Point mutations in a minibinder against an Immunity protein 40 domain-containing protein

The target was an Immunity protein 40 domain-containing protein from Burkholderiales.

Target sequence: MSISKVLELYARSGRSLIDNGLNEAALPIAVAETALELFAQQRWRVLGGDVYHLTEDGRFESTYEDWFYEGDDVDASITVARDFIRSLNGRTGYVVFVVAEK

Starting minibinder sequence: NKPTPKELLEQFRNSLKAVLEVADELGGEVSEEEIVEAGKEVIVKYFEAMEEAGVPKKEIKLLFRRILKKHLYEYRPIIRELRDALDELAQ

A model of the two together, with the target as the first chain:
């Protein structure tokens, strides 16, 4: 598995938050679990994330929903993130992940 | 010229990073408790400045929590304490 699959997912499905003053990219919730599978394959620890929605104008607004993973286990971090994503009840929305690539 | 919210956030980011780097450089000479207290002072200072600049507490909380998450890998017990202090301040 290569990092290029993560980059391809973000190129295909990602949306920049640069207009919100953040150097980050969000993924639709619908593809968030695919991203988690790729992070797990890279052995990246998911430290947490933040949830956004798009307004009618195409701007991101925070829903003020976020999570932290405070442990040190890659697989547990993926499980925590997956559970959080699933708790959003299939809403149309976006997630910005925070990952540790070590 | 008063700093903008974006400039205040950047100043917060840099000040917090400096505090955390003291933990790396001075390990046994500065206690973890002292580093946590310094970090809390940075949080309070910039939280108040952001409020004075008109940013809602909820938004300040989110922005600061995101910055804390980015340090979680290297500074876990310190970041845990700072997050708790931030959340209390933002109530």
């Amino acid at each position: 598995m290569s990092i290029s699959k993560v980059l391809e997912l973000y190129a295909r499905s990602g949306r920049s938050l640069i207009d919100n003053g953040l150097n980050e990219a969000a993924l639709p919730i619908a593809v968030a679990e695919t991203a988690l599978e790729l992070f797990a394959q890279q052995r990246w620890r998911v430290l947490g994330g933040d949830v956004y929605h798009l307004t009618e104008d195409g701007r991101f607004e925070s829903t003020y929903e976020d999570w932290f993973y405070e442990g040190d286990d890659v697989d547990a971090s993926i499980t925590v993130a997956r559970d959080f994503i699933r708790s959003l009840n299939g809403r149309t929305g976006y997630v910005v992940f925070v990952v540790a690539e070590k | 010229n008063k700093p903008t919210p974006k400039e205040l956030l950047e100043q917060f980011r840099n000040s917090l990073k400096a505090v955390l780097e003291v933990a790396d450089e001075l390990g046994g000479e500065v206690s973890e408790e002292e580093i946590v207290e310094a970090g809390k002072e940075v949080i309070v200072k910039y939280f108040e400045a952001m409020e004075e600049a008109g940013v809602p507490k909820k938004e300040i909380k989110l922005l600061f929590r995101r910055i804390l998450k980015k340090h979680l890998y290297e500074y876990r017990p310190i970041i845990r304490e700072l997050r708790d202090a931030l959340d209390e301040l933002a109530q």

All structures were computer models, and the effects on binding were predicted from them rather than measured.

The first variant carried L62M in binder helix 3, where leucine lay against target Y64. Predicted binding was greatly improved, and the variant became the incumbent, the design on which further mutations were made. Methionine kept the Y64 contact and also reached target D66, suggesting that its longer, flexible side chain fitted this surface more fully.

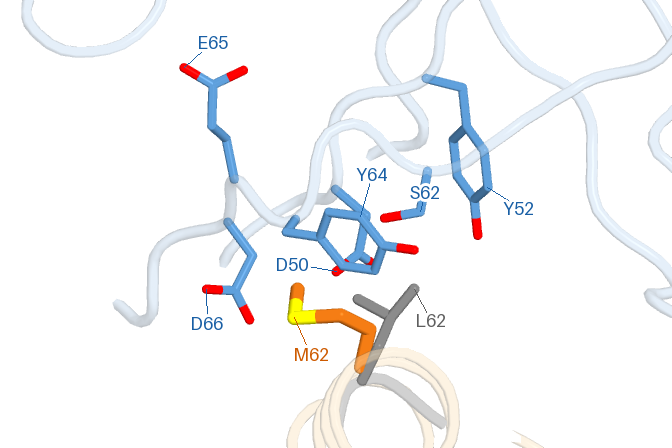
L62M, with the old side chain in gray, the new one in orange and target residues, including S62, Y64 and D66, in blue. The close-ups each come from a single predicted structure, whose polar contacts are dashed; the text counts only contacts that most of the models share.

E10Q neutralized a helix 1 glutamate that had no persistent contact with the target. The variant scored below the incumbent and was dropped. Glutamine made no lasting contact either, so the contacts did not explain the decline.

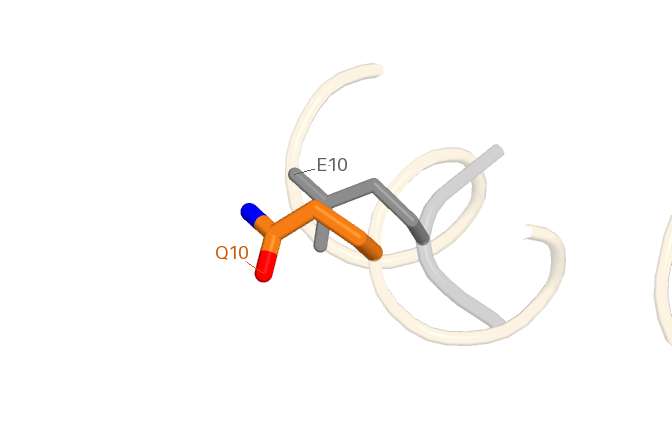
E10Q, with no target residue near enough to be drawn.

R76K replaced a helix 4 arginine that rested on target E70, hydrogen-bonded to its backbone and lay near the like charge of target R45. Predicted binding was sharply reduced. The binder could no longer be placed reliably on the target, so in this background the arginine may have helped to fix its orientation.

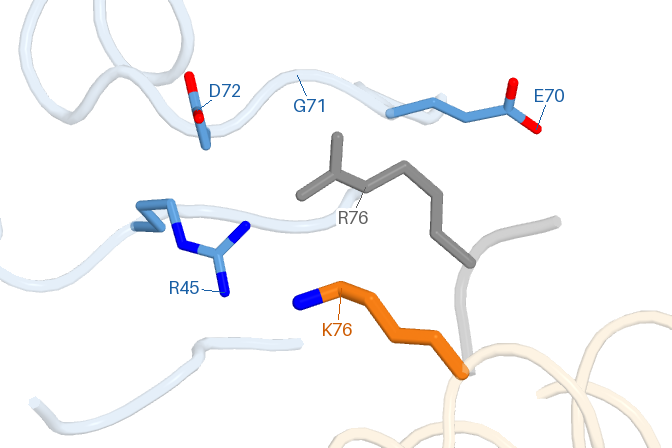
R76K beside target R45, E70, G71 and D72.

Binder R83, also in helix 4, touched target F68 and formed a salt bridge with target E70. The R83I mutation was predicted to impair binding severely. Isoleucine made no sustained target contact, and although binder K69 gained a hydrogen bond to the backbone of target G49, binder R65 and K69 lost contact with target F68 and G48, respectively. A short, uncharged side chain probably could not reach either of the arginine's partners.

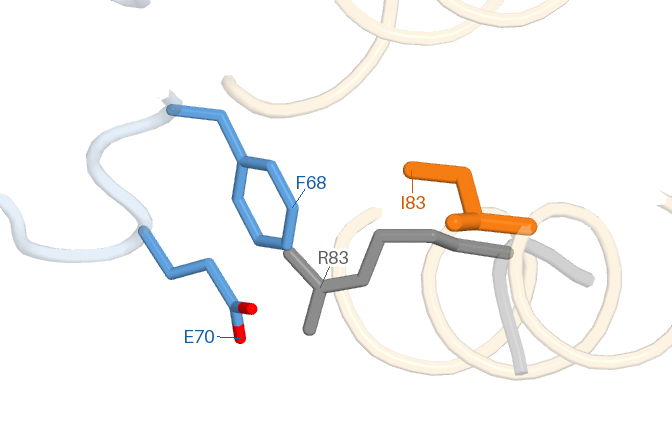
R83I with target F68 and E70.

R80N altered the helix 4 arginine that lay against target E70 and paired with its charge. This variant scored far below the incumbent. No dependable bound arrangement emerged, plausibly because asparagine lacks both the length and the charge for that salt bridge.

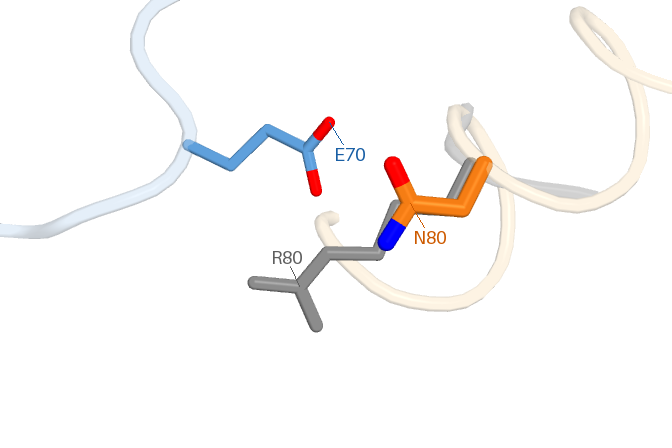
R80N near target E70, with the variant overlaid on the earlier design's pose.

R80F put an aromatic ring in place of the same salt bridge to target E70. It was predicted to destabilize the complex strongly. The binding mode was again uncertain, which suggested that bulk could not stand in for positive charge.

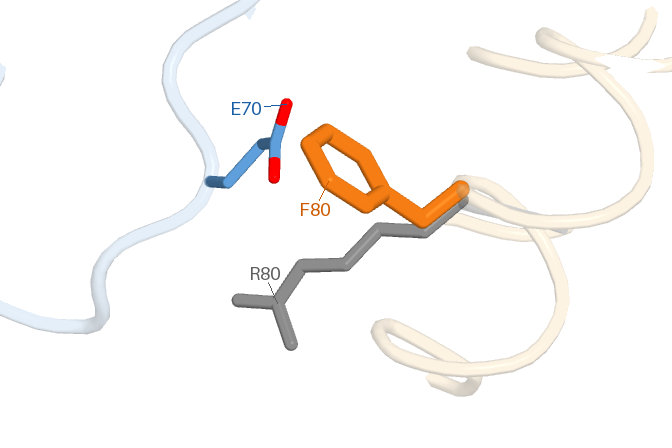
R80F and target E70, shown by superimposing the variant on the earlier design's pose.

In helix 3, K58V shortened a lysine that leaned on target Y64. Predicted binding was reduced. Valine still touched Y64, but binder R66 lost its packing against target D50. The loss of positive charge near an acidic surface, or the poorer fit of β-branched valine in a helix, may have contributed.

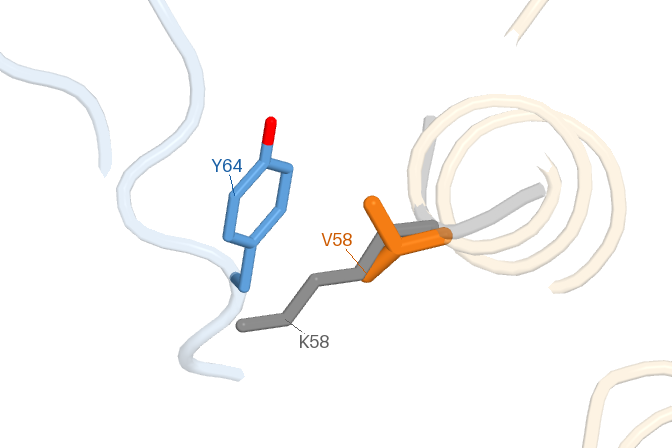
K58V next to target Y64.

R80E reversed the charge of a binder residue paired with target E70. The variant fell far below the incumbent in predicted binding. It had no well-defined position on the target, consistent with repulsion between neighboring carboxylates where there had been attraction.

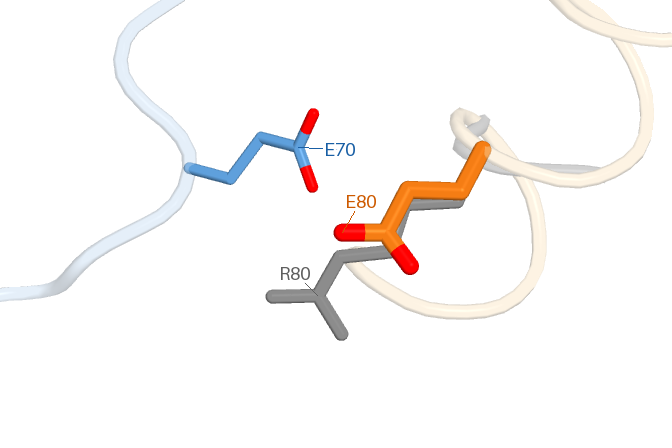
R80E near target E70, with the variant laid onto the earlier design's pose.

R83N introduced a small polar residue where arginine had engaged target F68 and E70. A large reduction in predicted binding followed. The complex could not be modelled with confidence; like isoleucine, asparagine presumably offered too little reach and no charge for E70.

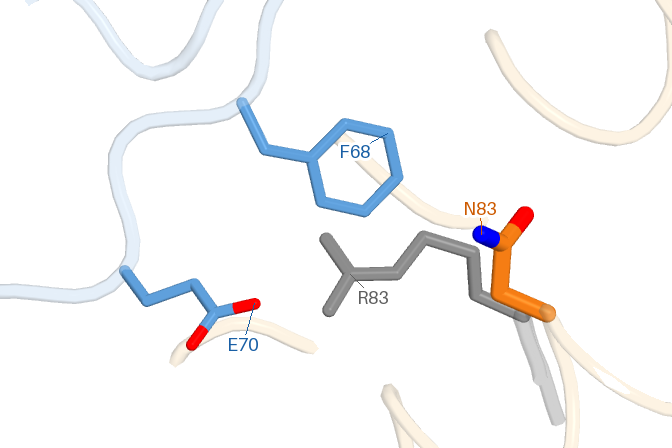
R83N alongside target F68 and E70.

R76Y substituted tyrosine for the arginine that bonded to the backbone of target E70. The mutation was predicted to impair binding heavily, and the incumbent still carried only L62M. No reliable docking geometry was found, perhaps because a rigid, neutral ring was a poor match for this acidic target loop.

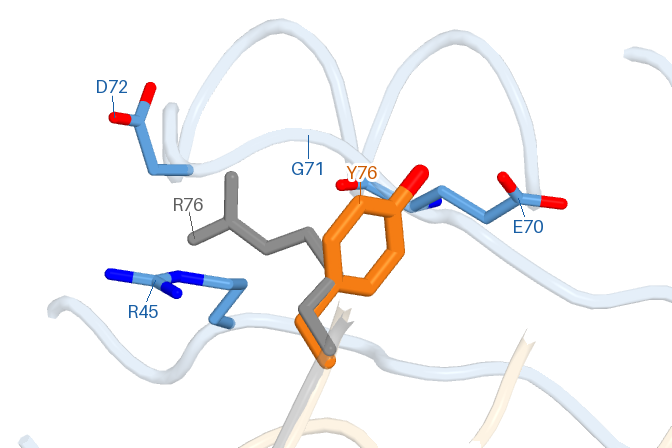
R76Y with target R45, E70, G71 and D72, overlaid on the earlier design's pose.

R66N changed a helix 3 arginine that formed salt bridges with target E24 and D50 and also contacted target V96. The variant scored far above the incumbent and replaced it, so L62M/R66N was carried forward. Asparagine hydrogen-bonded to E24 and D50 and sat against target L22 and E24. Elsewhere, binder L9 met target G21, binder R13 bonded to the G21 backbone, and binder K69 gained contact with target G49. The smaller residue probably let the binder settle closer and bring helix 1 into play, while still giving both acidic groups a polar partner.

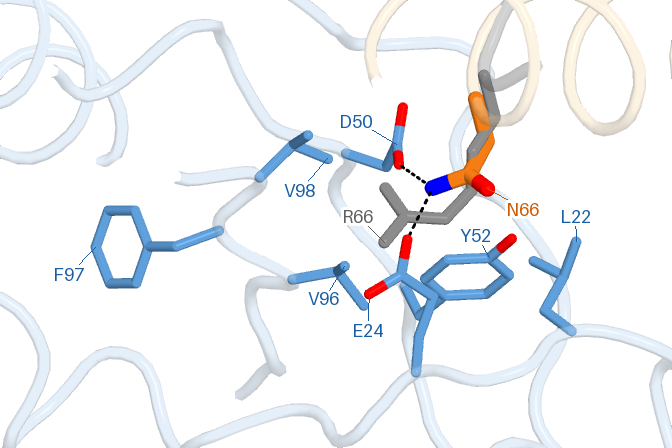
R66N among target residues including L22, E24, D50 and V96.

R76K was then made in the new incumbent, where the arginine still bonded to the backbone of target E70 and sat near target R45. Predicted binding was essentially unchanged, and the mutation was not kept. Lysine preserved the E70 contacts and formed a salt bridge with target D72. The contrast with its earlier result suggested that the broader interface following R66N made this conservative exchange tolerable.

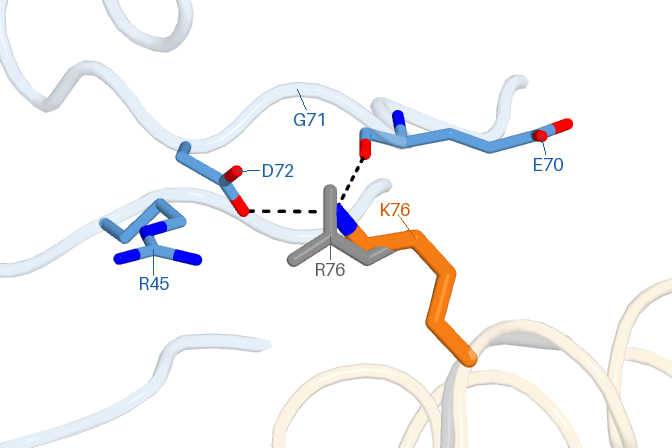
R76K in the L62M/R66N background, with target R45, E70, G71 and D72.

M62S truncated the binder methionine, which by now spanned target S62, Y64 and D66. It was predicted to destabilize the complex. The new serine hydrogen-bonded to target S62 and still touched Y64, but did not reach D66. As with the original leucine, a shorter side chain appeared to cover this patch less well, and the hydrogen bond did not seem to compensate.

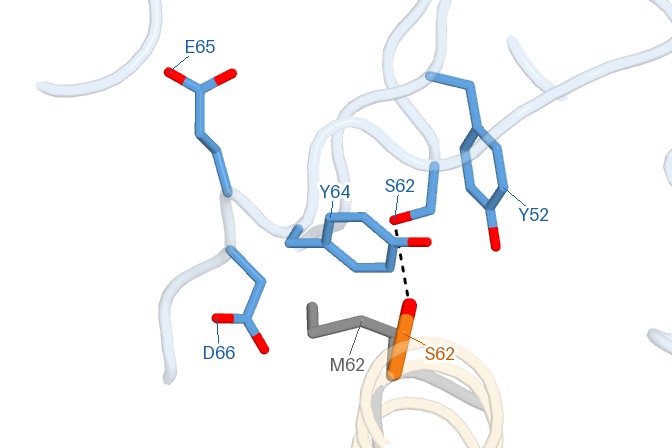
Binder mutation M62S facing target S62, Y64 and D66.

R83F placed phenylalanine where arginine had contacted target F68 and paired with target E70. Predicted binding was greatly reduced. The ring maintained contact with F68, but the salt bridge disappeared, as did the contacts of binder R65, K69 and L72 with target F68, G49 and E70, respectively. Together with the isoleucine and asparagine variants, this pointed to the charge pair as an important feature of position 83.

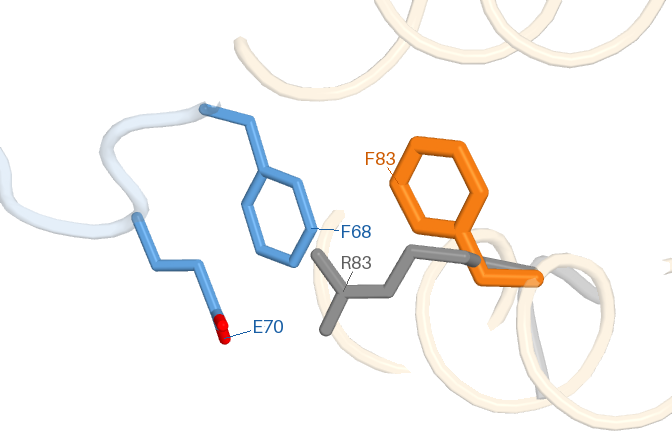
R83F beside target F68 and E70.

L72I moved the branch point of a helix 3 leucine nestled against target L47, F68 and E70. The variant scored about level with the incumbent, which was retained. Isoleucine kept L47 and E70, while binder L68 took up contact with F68. Binder K70 lost its hydrogen bond to the backbone of target N23 and binder Y73 lost touch with target K102, but binder R76 was no longer close to the like charge of target R45. These gains and losses may have roughly cancelled.

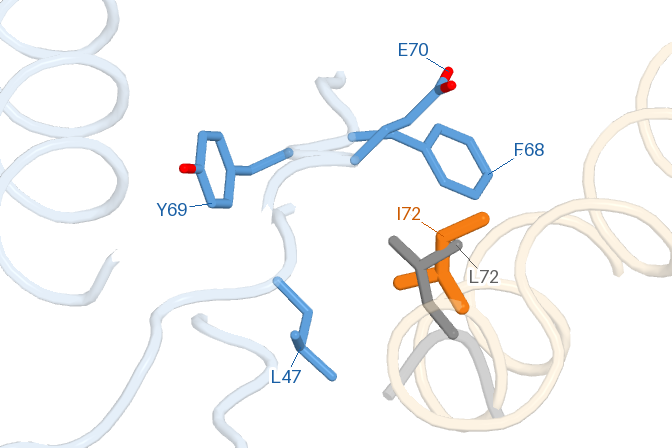
L72I with target L47, F68, Y69 and E70.

R76H exchanged the arginine at the backbone of target E70 for histidine. It was predicted to destabilize the complex markedly. Histidine touched and hydrogen-bonded to E70, but the bond to the backbone was gone, and binder R80 no longer packed against E70. Across the substitutions at position 76, a long, flexible, positively charged side chain seemed best suited to this loop.

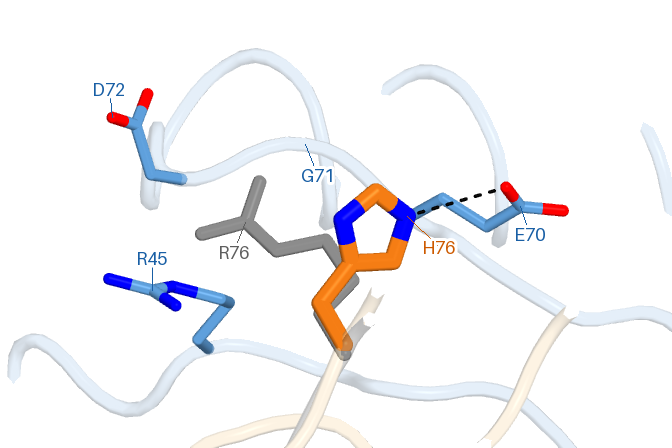
R76H near target R45, E70, G71 and D72.

K69V removed a helix 3 lysine that lay among target G48, G49, D66, F68 and V98 and formed salt bridges with target D50 and D66. The variant scored far below the incumbent. Its placement on the target was unresolved. Lysine probably served a double purpose, with its hydrocarbon stem filling the site and its amine pairing with the aspartates, and short, neutral valine was unlikely to do either.

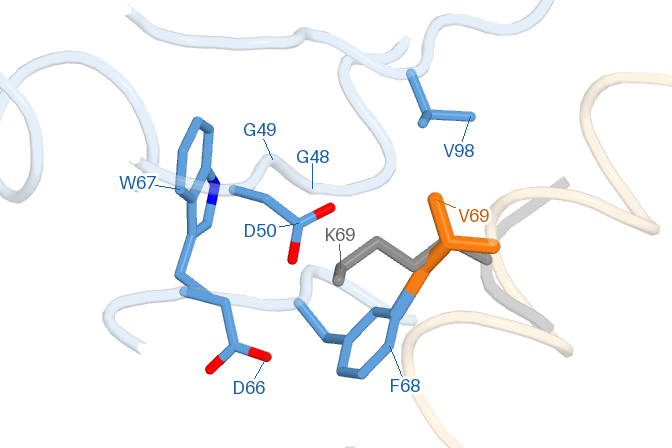
K69V amid target residues including G48, G49, D50, D66, F68 and V98.

E59F replaced a helix 3 glutamate that bordered target Y64. The mutation was predicted to impair binding greatly. Phenylalanine contacted target S62 instead of Y64, while binder N66 lost target L22 and binder K70 lost its bond to the backbone of target N23. The bulky ring may have nudged helix 3 away from that loop.

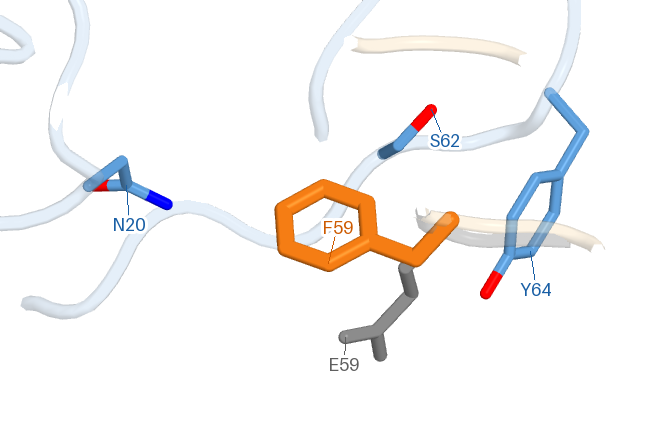
E59F with target N20, S62 and Y64.

The best design overall was L62M/R66N, which scored far above the starting design and had a confidently predicted interface.

Final sequence: NKPTPKELLEQFRNSLKAVLEVADELGGEVSEEEIVEAGKEVIVKYFEAMEEAGVPKKEIKMLFRNILKKHLYEYRPIIRELRDALDELAQ

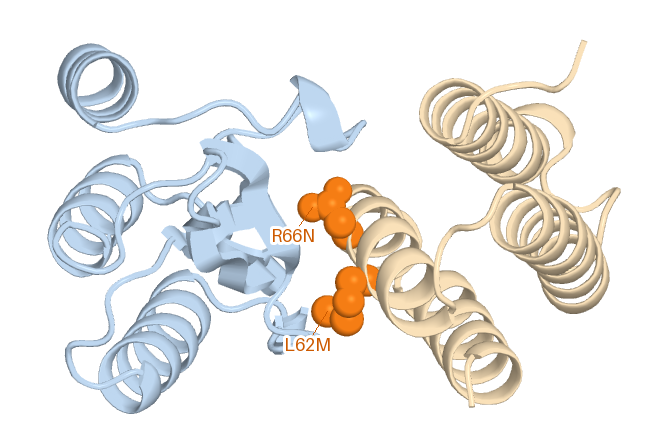
The whole final complex, with the target in pale blue, the binder in pale orange and the side chains changed by L62M/R66N as orange spheres.

The predictions favored a binder that laid helix 3 across the target's strands and presented the positive charges of helix 4 to target E70. On helix 3, they favored lysine at 69 to pair with target D50 and D66, methionine at 62 to cover target S62, Y64 and D66, and a compact asparagine at 66 to hydrogen-bond with target E24 and D50. Binder K58 and E59 were preferred beside target Y64 over the hydrophobic replacements tried, whereas position 72 accepted leucine or isoleucine against target L47. Binder R65, K70 and Y73 also contributed contacts, as did L9, R13 and L63, but none was varied.

On helix 4, the predictions favored arginine at 76, 80 and 83, with lysine tolerated at 76 only once R66N was present. They argued against neutral or aromatic residues at these sites, an acidic residue at 80, and short side chains at 62 or 69. Positive charge was not preferred at every acidic site, however: at position 66, a smaller neutral residue accompanied by a wider interface scored far above a salt-bridged arginine.